The target was Peptidase inhibitor I9 from Candidatus Methanoperedens nitroreducens, possibly just one domain of it.

Target sequence: MSKITEELSKKIEEAERIDPNQKIPVIVTFDPDLDISAIERAGLHIRNKFPEINAVSGTVTASAAKRISEIKGVKIIEYDSRVYAL

Starting nanobody, numbered sequentially along the chain: QVQLVESGGRLVQTGGSLRLSCAASGDTARIVYVGWFRQAPGKEREFVAAITWRVGLTYYADSVAGRFTISRDNAKNTVALQMNSLKPEDTAIYYCAAVGTDPLDEVVYYWGQGTQVTVSS

Computed backbone of the complex, before any changes:
Amino acid sequence: MSKITEELSKKIEEAERIDPNQKIPVIVTFDPDLDISAIERAGLHIRNKFPEINAVSGTVTASAAKRISEIKGVKIIEYDSRVYAL
Amino acid sequence: QVQLVESGGRLVQTGGSLRLSCAASGDTARIVYVGWFRQAPGKEREFVAAITWRVGLTYYADSVAGRFTISRDNAKNTVALQMNSLKPEDTAIYYCAAVGTDPLDEVVYYWGQGTQVTVSS
Repeated sequence: MSKITEELSKKIEEAERIDPNQKIPVIVTFDPDLDISAIERAGLHIRNKFPEINAVSGTVTASAAKRISEIKGVKIIEYDSRVYAL
Repeated sequence: QVQLVESGGRLVQTGGSLRLSCAASGDTARIVYVGWFRQAPGKEREFVAAITWRVGLTYYADSVAGRFTISRDNAKNTVALQMNSLKPEDTAIYYCAAVGTDPLDEVVYYWGQGTQVTVSS
């Protein structure tokens, strides 16, 4: 049932223990008919959009990641390791 | 700084199959997905299929769903498009694209030179 990938789940658990306000970089993939504003209202600060794959990237807190995973129409939330690529 | 080289385009008959390949080189650390677009004469370039670089999720345009399959091979820097049940409407130049962000976190598309697919009736 997990829309949250294993790598992201570990980042969420770490943030909850250390700093629940920490922003975690993520990529959220969703069904074509989902309004992106629903994801934003749940706490995603959108940085980039990838319309061909119905995805957005940005940052969330641990609690926002969980809220987004419960939205009908969200398919997957994954950790965005590109943020640390040089 | 991503370079893409397509291969595999050729003439095939309606109902036939064809496999395209795309080899990516350079700095792929910021790539979100690799995929295929196509452009028929007199038409706009259109999305065909994509596979996400890290997780491997696949996406298809409605016109090709169920007939085409995108995959990564073991090297992870090579993406293939298996095209089955080909129709004359699939005739186009097929372009491999890598889509991600630059170091300023702005969206960037890297394009190959294209490979011609022709489906005869």

All structures and binding outcomes here are computed predictions, not measurements.

The first variant was V55Y/G100Y/D105F. The binder's V55 had rested on the target's I76 and E78, G100 had grazed F50 and R82, and D105 had a salt bridge to R47 and hydrogen bonds to N48. What this produced was much weaker predicted binding. Y55 left I76 for T5, Y100 found no steady partner, and F105 lay against R47 and V83 without the salt bridge. Losing that charge pair may have hurt, though any of the changes could have contributed.

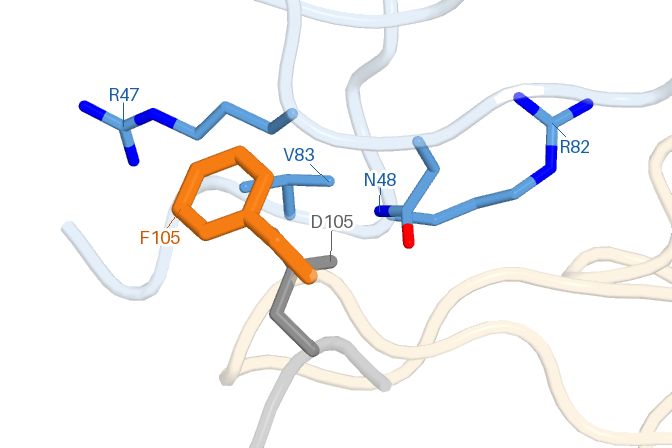
D105F near the target's R47, N48, R82 and V83, with the old side chain gray, the new one orange and target residues blue. Dashes in these pictures mark polar contacts in a single prediction; some don't hold up in repeat predictions, and the text doesn't count them.

In V32S/Y59N/D105E, V32 had leaned on the target's F50 and R82, Y59 on T29 and I53, and D105 on R47. The variant was predicted to associate less readily than the running best. S32 and N59 made hydrogen bonds but gave up packing. E105 kept the charge yet lost the salt bridge, suggesting that side-chain length matters there.

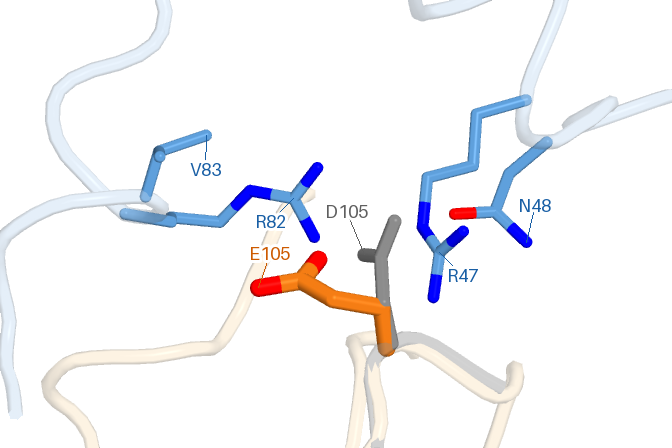
D105E with the target's R47, N48, R82 and V83.

E106S/V107K changed a residue that skimmed the target's N48 and one that packed against N48 and F50. Taken together, they appeared binding-neutral in the model. K107 still lay on F50 and hydrogen-bonded to the K49 backbone, so lysine's long hydrocarbon stem probably stood in for valine.

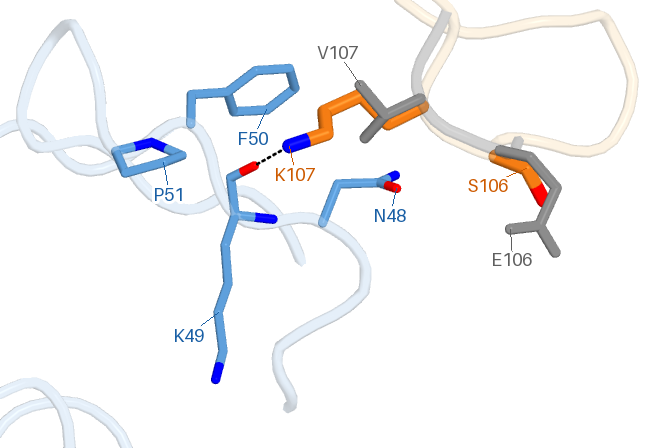
E106S/V107K beside the target's N48, K49 and F50.

Next came Y33R/L57Y/Y59N. Y33 had hydrogen-bonded to the target's E52 and touched I53, L57 had sat on I76, and Y59 on T29 and I53. Against the running best, the variant was predicted to bind far more weakly. It had no reliable docked position, so contacts could not explain the loss.

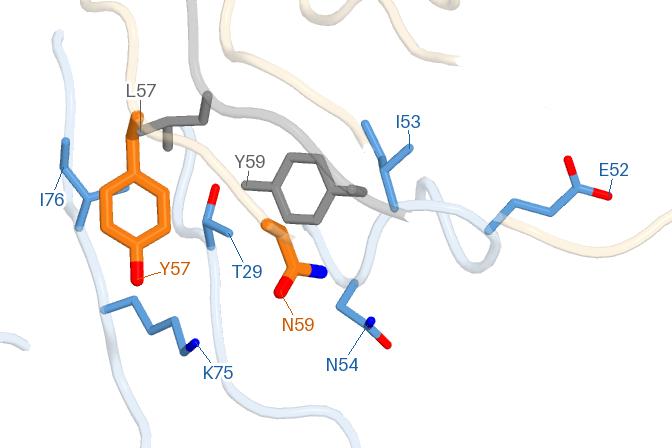
L57Y and Y59N with the target's T29, I53 and I76.

A29G removed a CDR1 methyl group that only brushed the target's R82 and A85. The model suggested little effect on recognition. G29 stayed at the margin, where the methyl had presumably contributed little.

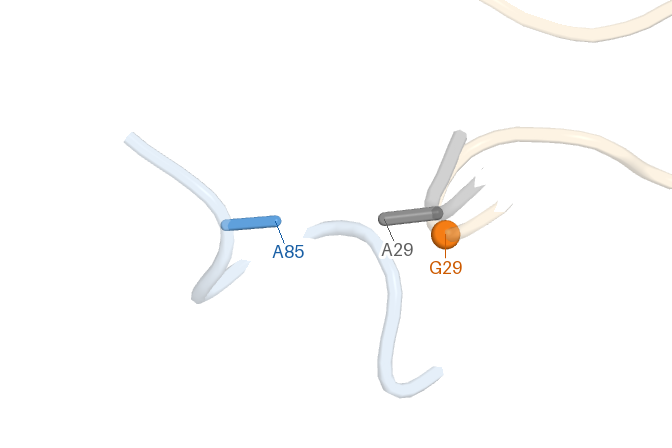
A29G near the target's A85.

V55I lengthened the CDR2 side chain lying on the target's I76 and E78. The result was tighter predicted binding, and it became the running best. I55 kept the same partners, so its extra carbon may simply have fitted that surface more closely.

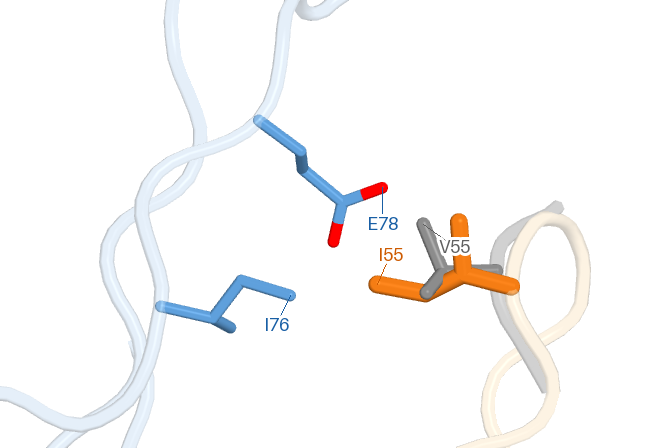
V55I against the target's I76 and E78.

Y33G/D105N removed the ring that met the target's E52 and I53 and neutralized the charge paired with R47. This variant was expected to associate less readily than the running best. G33 hardly reached I53, and N105 kept backbone hydrogen bonds but no salt bridge. Either loss could have been responsible.

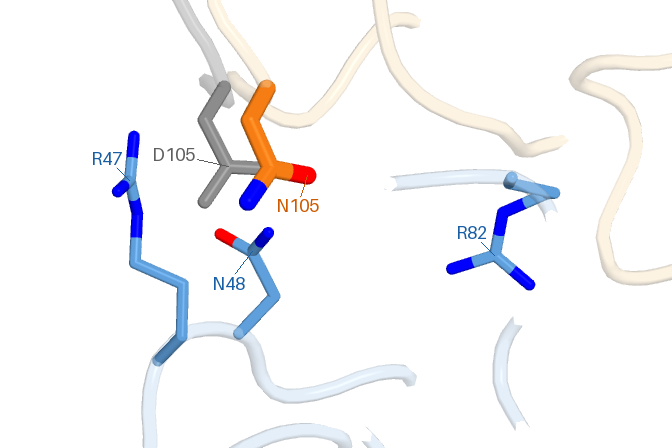
D105N with the target's R47, N48 and R82.

In R30S/Y33F, R30 had hydrogen-bonded to the target's A85 backbone and Y33 to E52. The pair appeared neutral for predicted binding. S30 made a backbone hydrogen bond to R82, while F33 packed against F50, E52 and I53. The ring at 33 thus seemed to matter more than its hydroxyl.

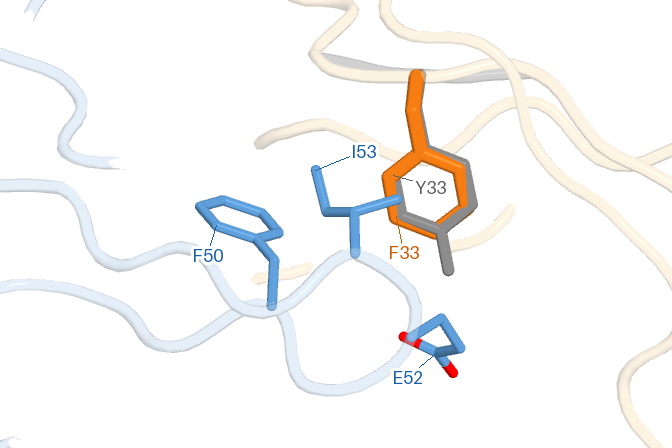
Y33F among the target's F50, E52 and I53.

A29G/Y33H/R54N changed the peripheral A29, the tyrosine on the target's E52 and I53, and an arginine that had a salt bridge to E7 and a hydrogen bond to S81. Compared with the running best, it was predicted to bind tighter, and all three changes were carried forward. H33 settled on F50 and I53, and the binder's T52 also reached I53, while N54 only grazed E78. Better packing may have outweighed the lost polar bonds, but neither Y33H nor R54N was tried alone.

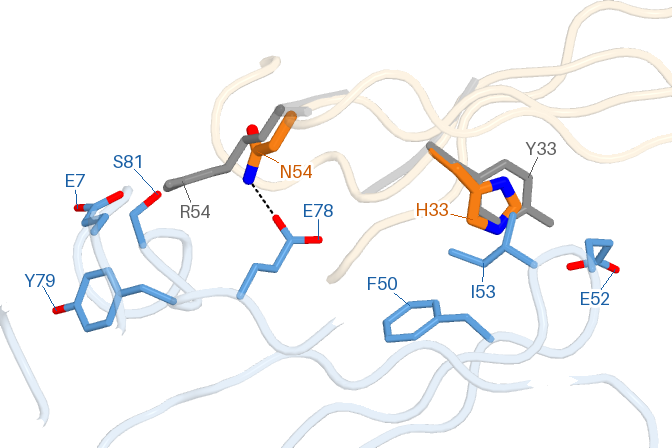
Y33H and R54N with the target's E7, F50, E52, I53, E78 and S81.

I31R/D105V replaced a residue at the fringe of the target's R82 and the aspartate holding R47 and N48. The model suggested that this greatly hindered recognition. The binder shifted, V105 had no stable contact, and R31 scarcely reached A85. Losing the aspartate's anchoring was a plausible cause, though R31 may have shared the blame.

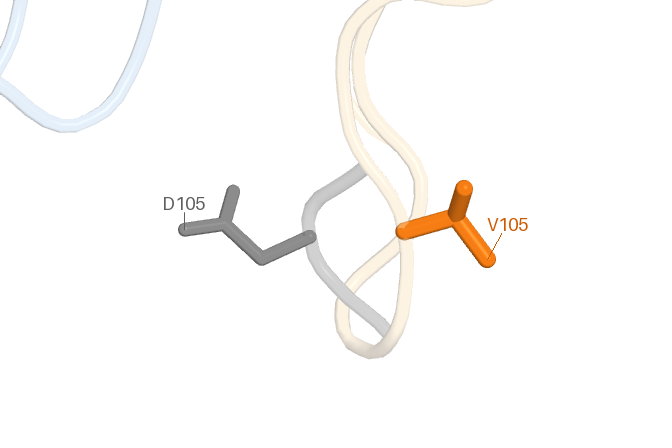
D105V, with the old binder laid onto the new pose and no target residue close enough to draw.

I31L reshaped that same side chain at the edge of the target's R82. It left predicted binding essentially unaltered. L31 was just as peripheral, which probably explained the indifference.

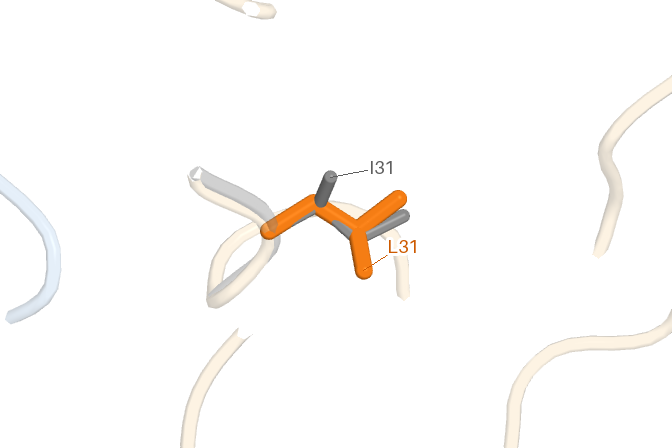
I31L, with no target residue close enough to draw.

I31V instead shortened the isoleucine skimming the target's R82. The variant was modelled to associate about as readily as the running best. V31 also made only glancing contact, so the deleted carbon had apparently done little.

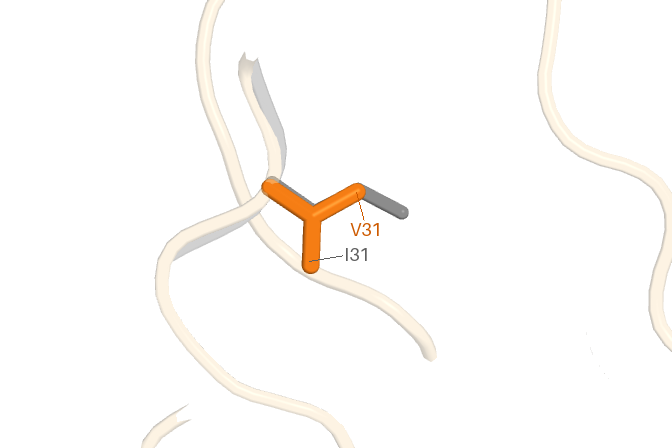
I31V, with no target residue near enough to show.

I55V/Y59V shrank two CDR2 residues, which by then rested on the target's E78 and I53 respectively. Together they appeared to favor binding in the model, and this became the running best. V55 touched both I76 and E78, V59 kept I53, and the binder's L57 gained T29. Since isoleucine had earlier beaten valine at 55, the gain may have come from the smaller residue at 59 letting the loop settle, or from the combination.

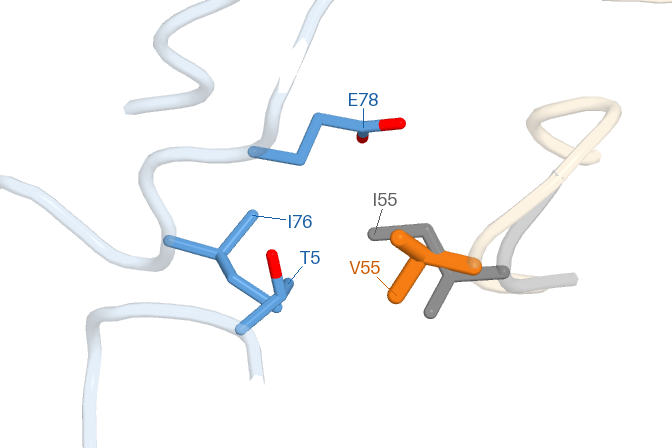
I55V with the target's T5, I76 and E78.

In L57H/V59L/T101S, L57 had covered the target's T29 and I76, V59 had met I53, and T101 had both packed against and hydrogen-bonded to R82. The variant was predicted to bind much more weakly than the running best. H57 traded T29 for K75, L59 moved from I53 to T29, and S101 kept only the hydrogen bond. The binder's R30 also let go of R82. The damage probably reflected disturbed packing at several sites.

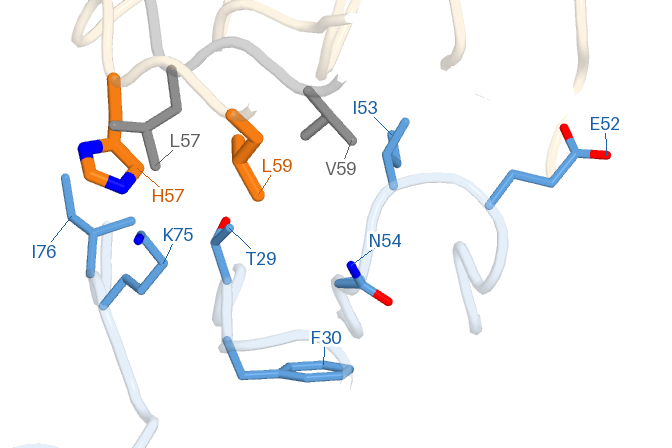
L57H and V59L with the target's T29, I53, K75 and I76.

D105S changed only the aspartate, which now had salt bridges to the target's R47 and R82 as well as hydrogen bonds to N48. The model suggested that it hindered recognition. S105 retained just a backbone hydrogen bond to N48, and the binder's T101 lost its bond to R82. This was the cleanest evidence that a carboxylate suits the space between these arginines.

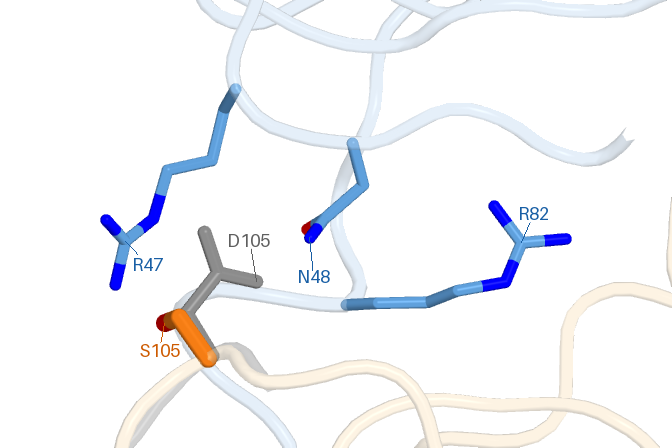
D105S with the target's R47, N48 and R82.

G29N/L57I/T101Y altered the glycine near the target's R82 and A85, the leucine on T29 and I76, and the threonine bonded to R82. What it produced was weaker predicted binding. N29 stayed marginal and I57 kept the same partners. Y101 spread across N48, F50, D80, R82 and V83, but the binder's D105 lost its R82 salt bridge and a hydrogen bond to N48. The bulky ring may have gained contact at the aspartate's expense.

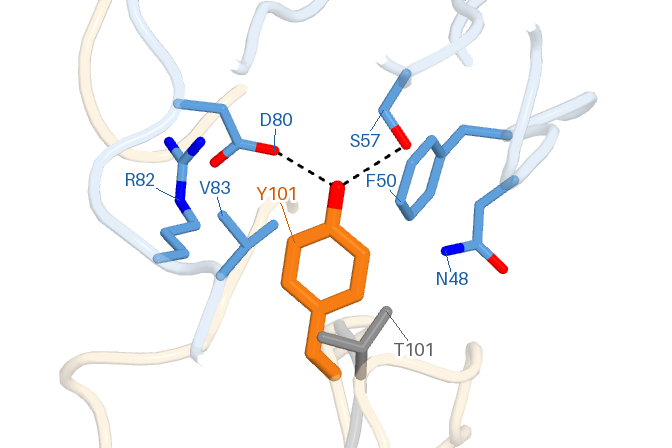
T101Y among the target's N48, F50, S57, D80, R82 and V83.

The best design overall carried A29G/Y33H/R54N/Y59V, with position 55 back at valine. It had a confidently modelled interface and was predicted to bind far better than the start.

Final sequence: QVQLVESGGRLVQTGGSLRLSCAASGDTGRIVHVGWFRQAPGKEREFVAAITWNVGLTVYADSVAGRFTISRDNAKNTVALQMNSLKPEDTAIYYCAAVGTDPLDEVVYYWGQGTQVTVSS

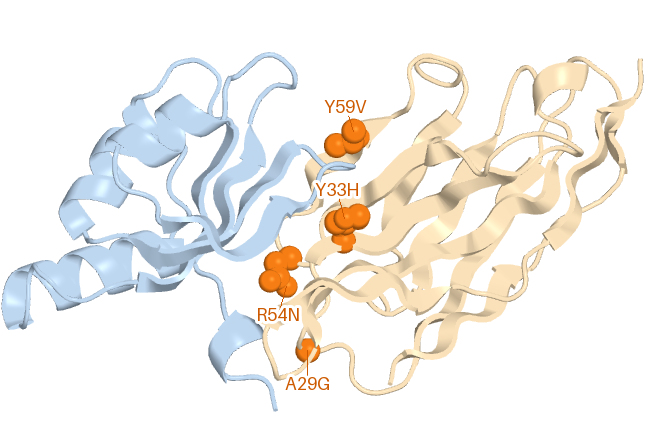
The final complex, with the target pale blue, the binder pale orange and side chains that differ from the start as orange spheres.

For this target, the predictions favor aspartate at binder position 105, facing the target's R47, N48 and R82. Every variant that replaced it fared worse, even the one with glutamate. They also favor covering the target's F50 and I53 with a ring at 33 and compact nonpolar residues at 32, 59 and 99, while V55 and L57 cover I76, E78 and T29. Threonine suited 101 beside the target's R82, and the binder's F37, F47 and Y109 surrounded E52, though those three were never varied.

Position 31 tolerated leucine or valine, 29 alanine or glycine, and 107 lysine, and the salt bridge from 54 appeared dispensable. The predictions argue chiefly against losing D105. More tentatively, because these changes came only in combinations, they argue against removing the ring at 33, putting polar residues at 32 or 59, or adding rings at 55, 57, 100 or 101.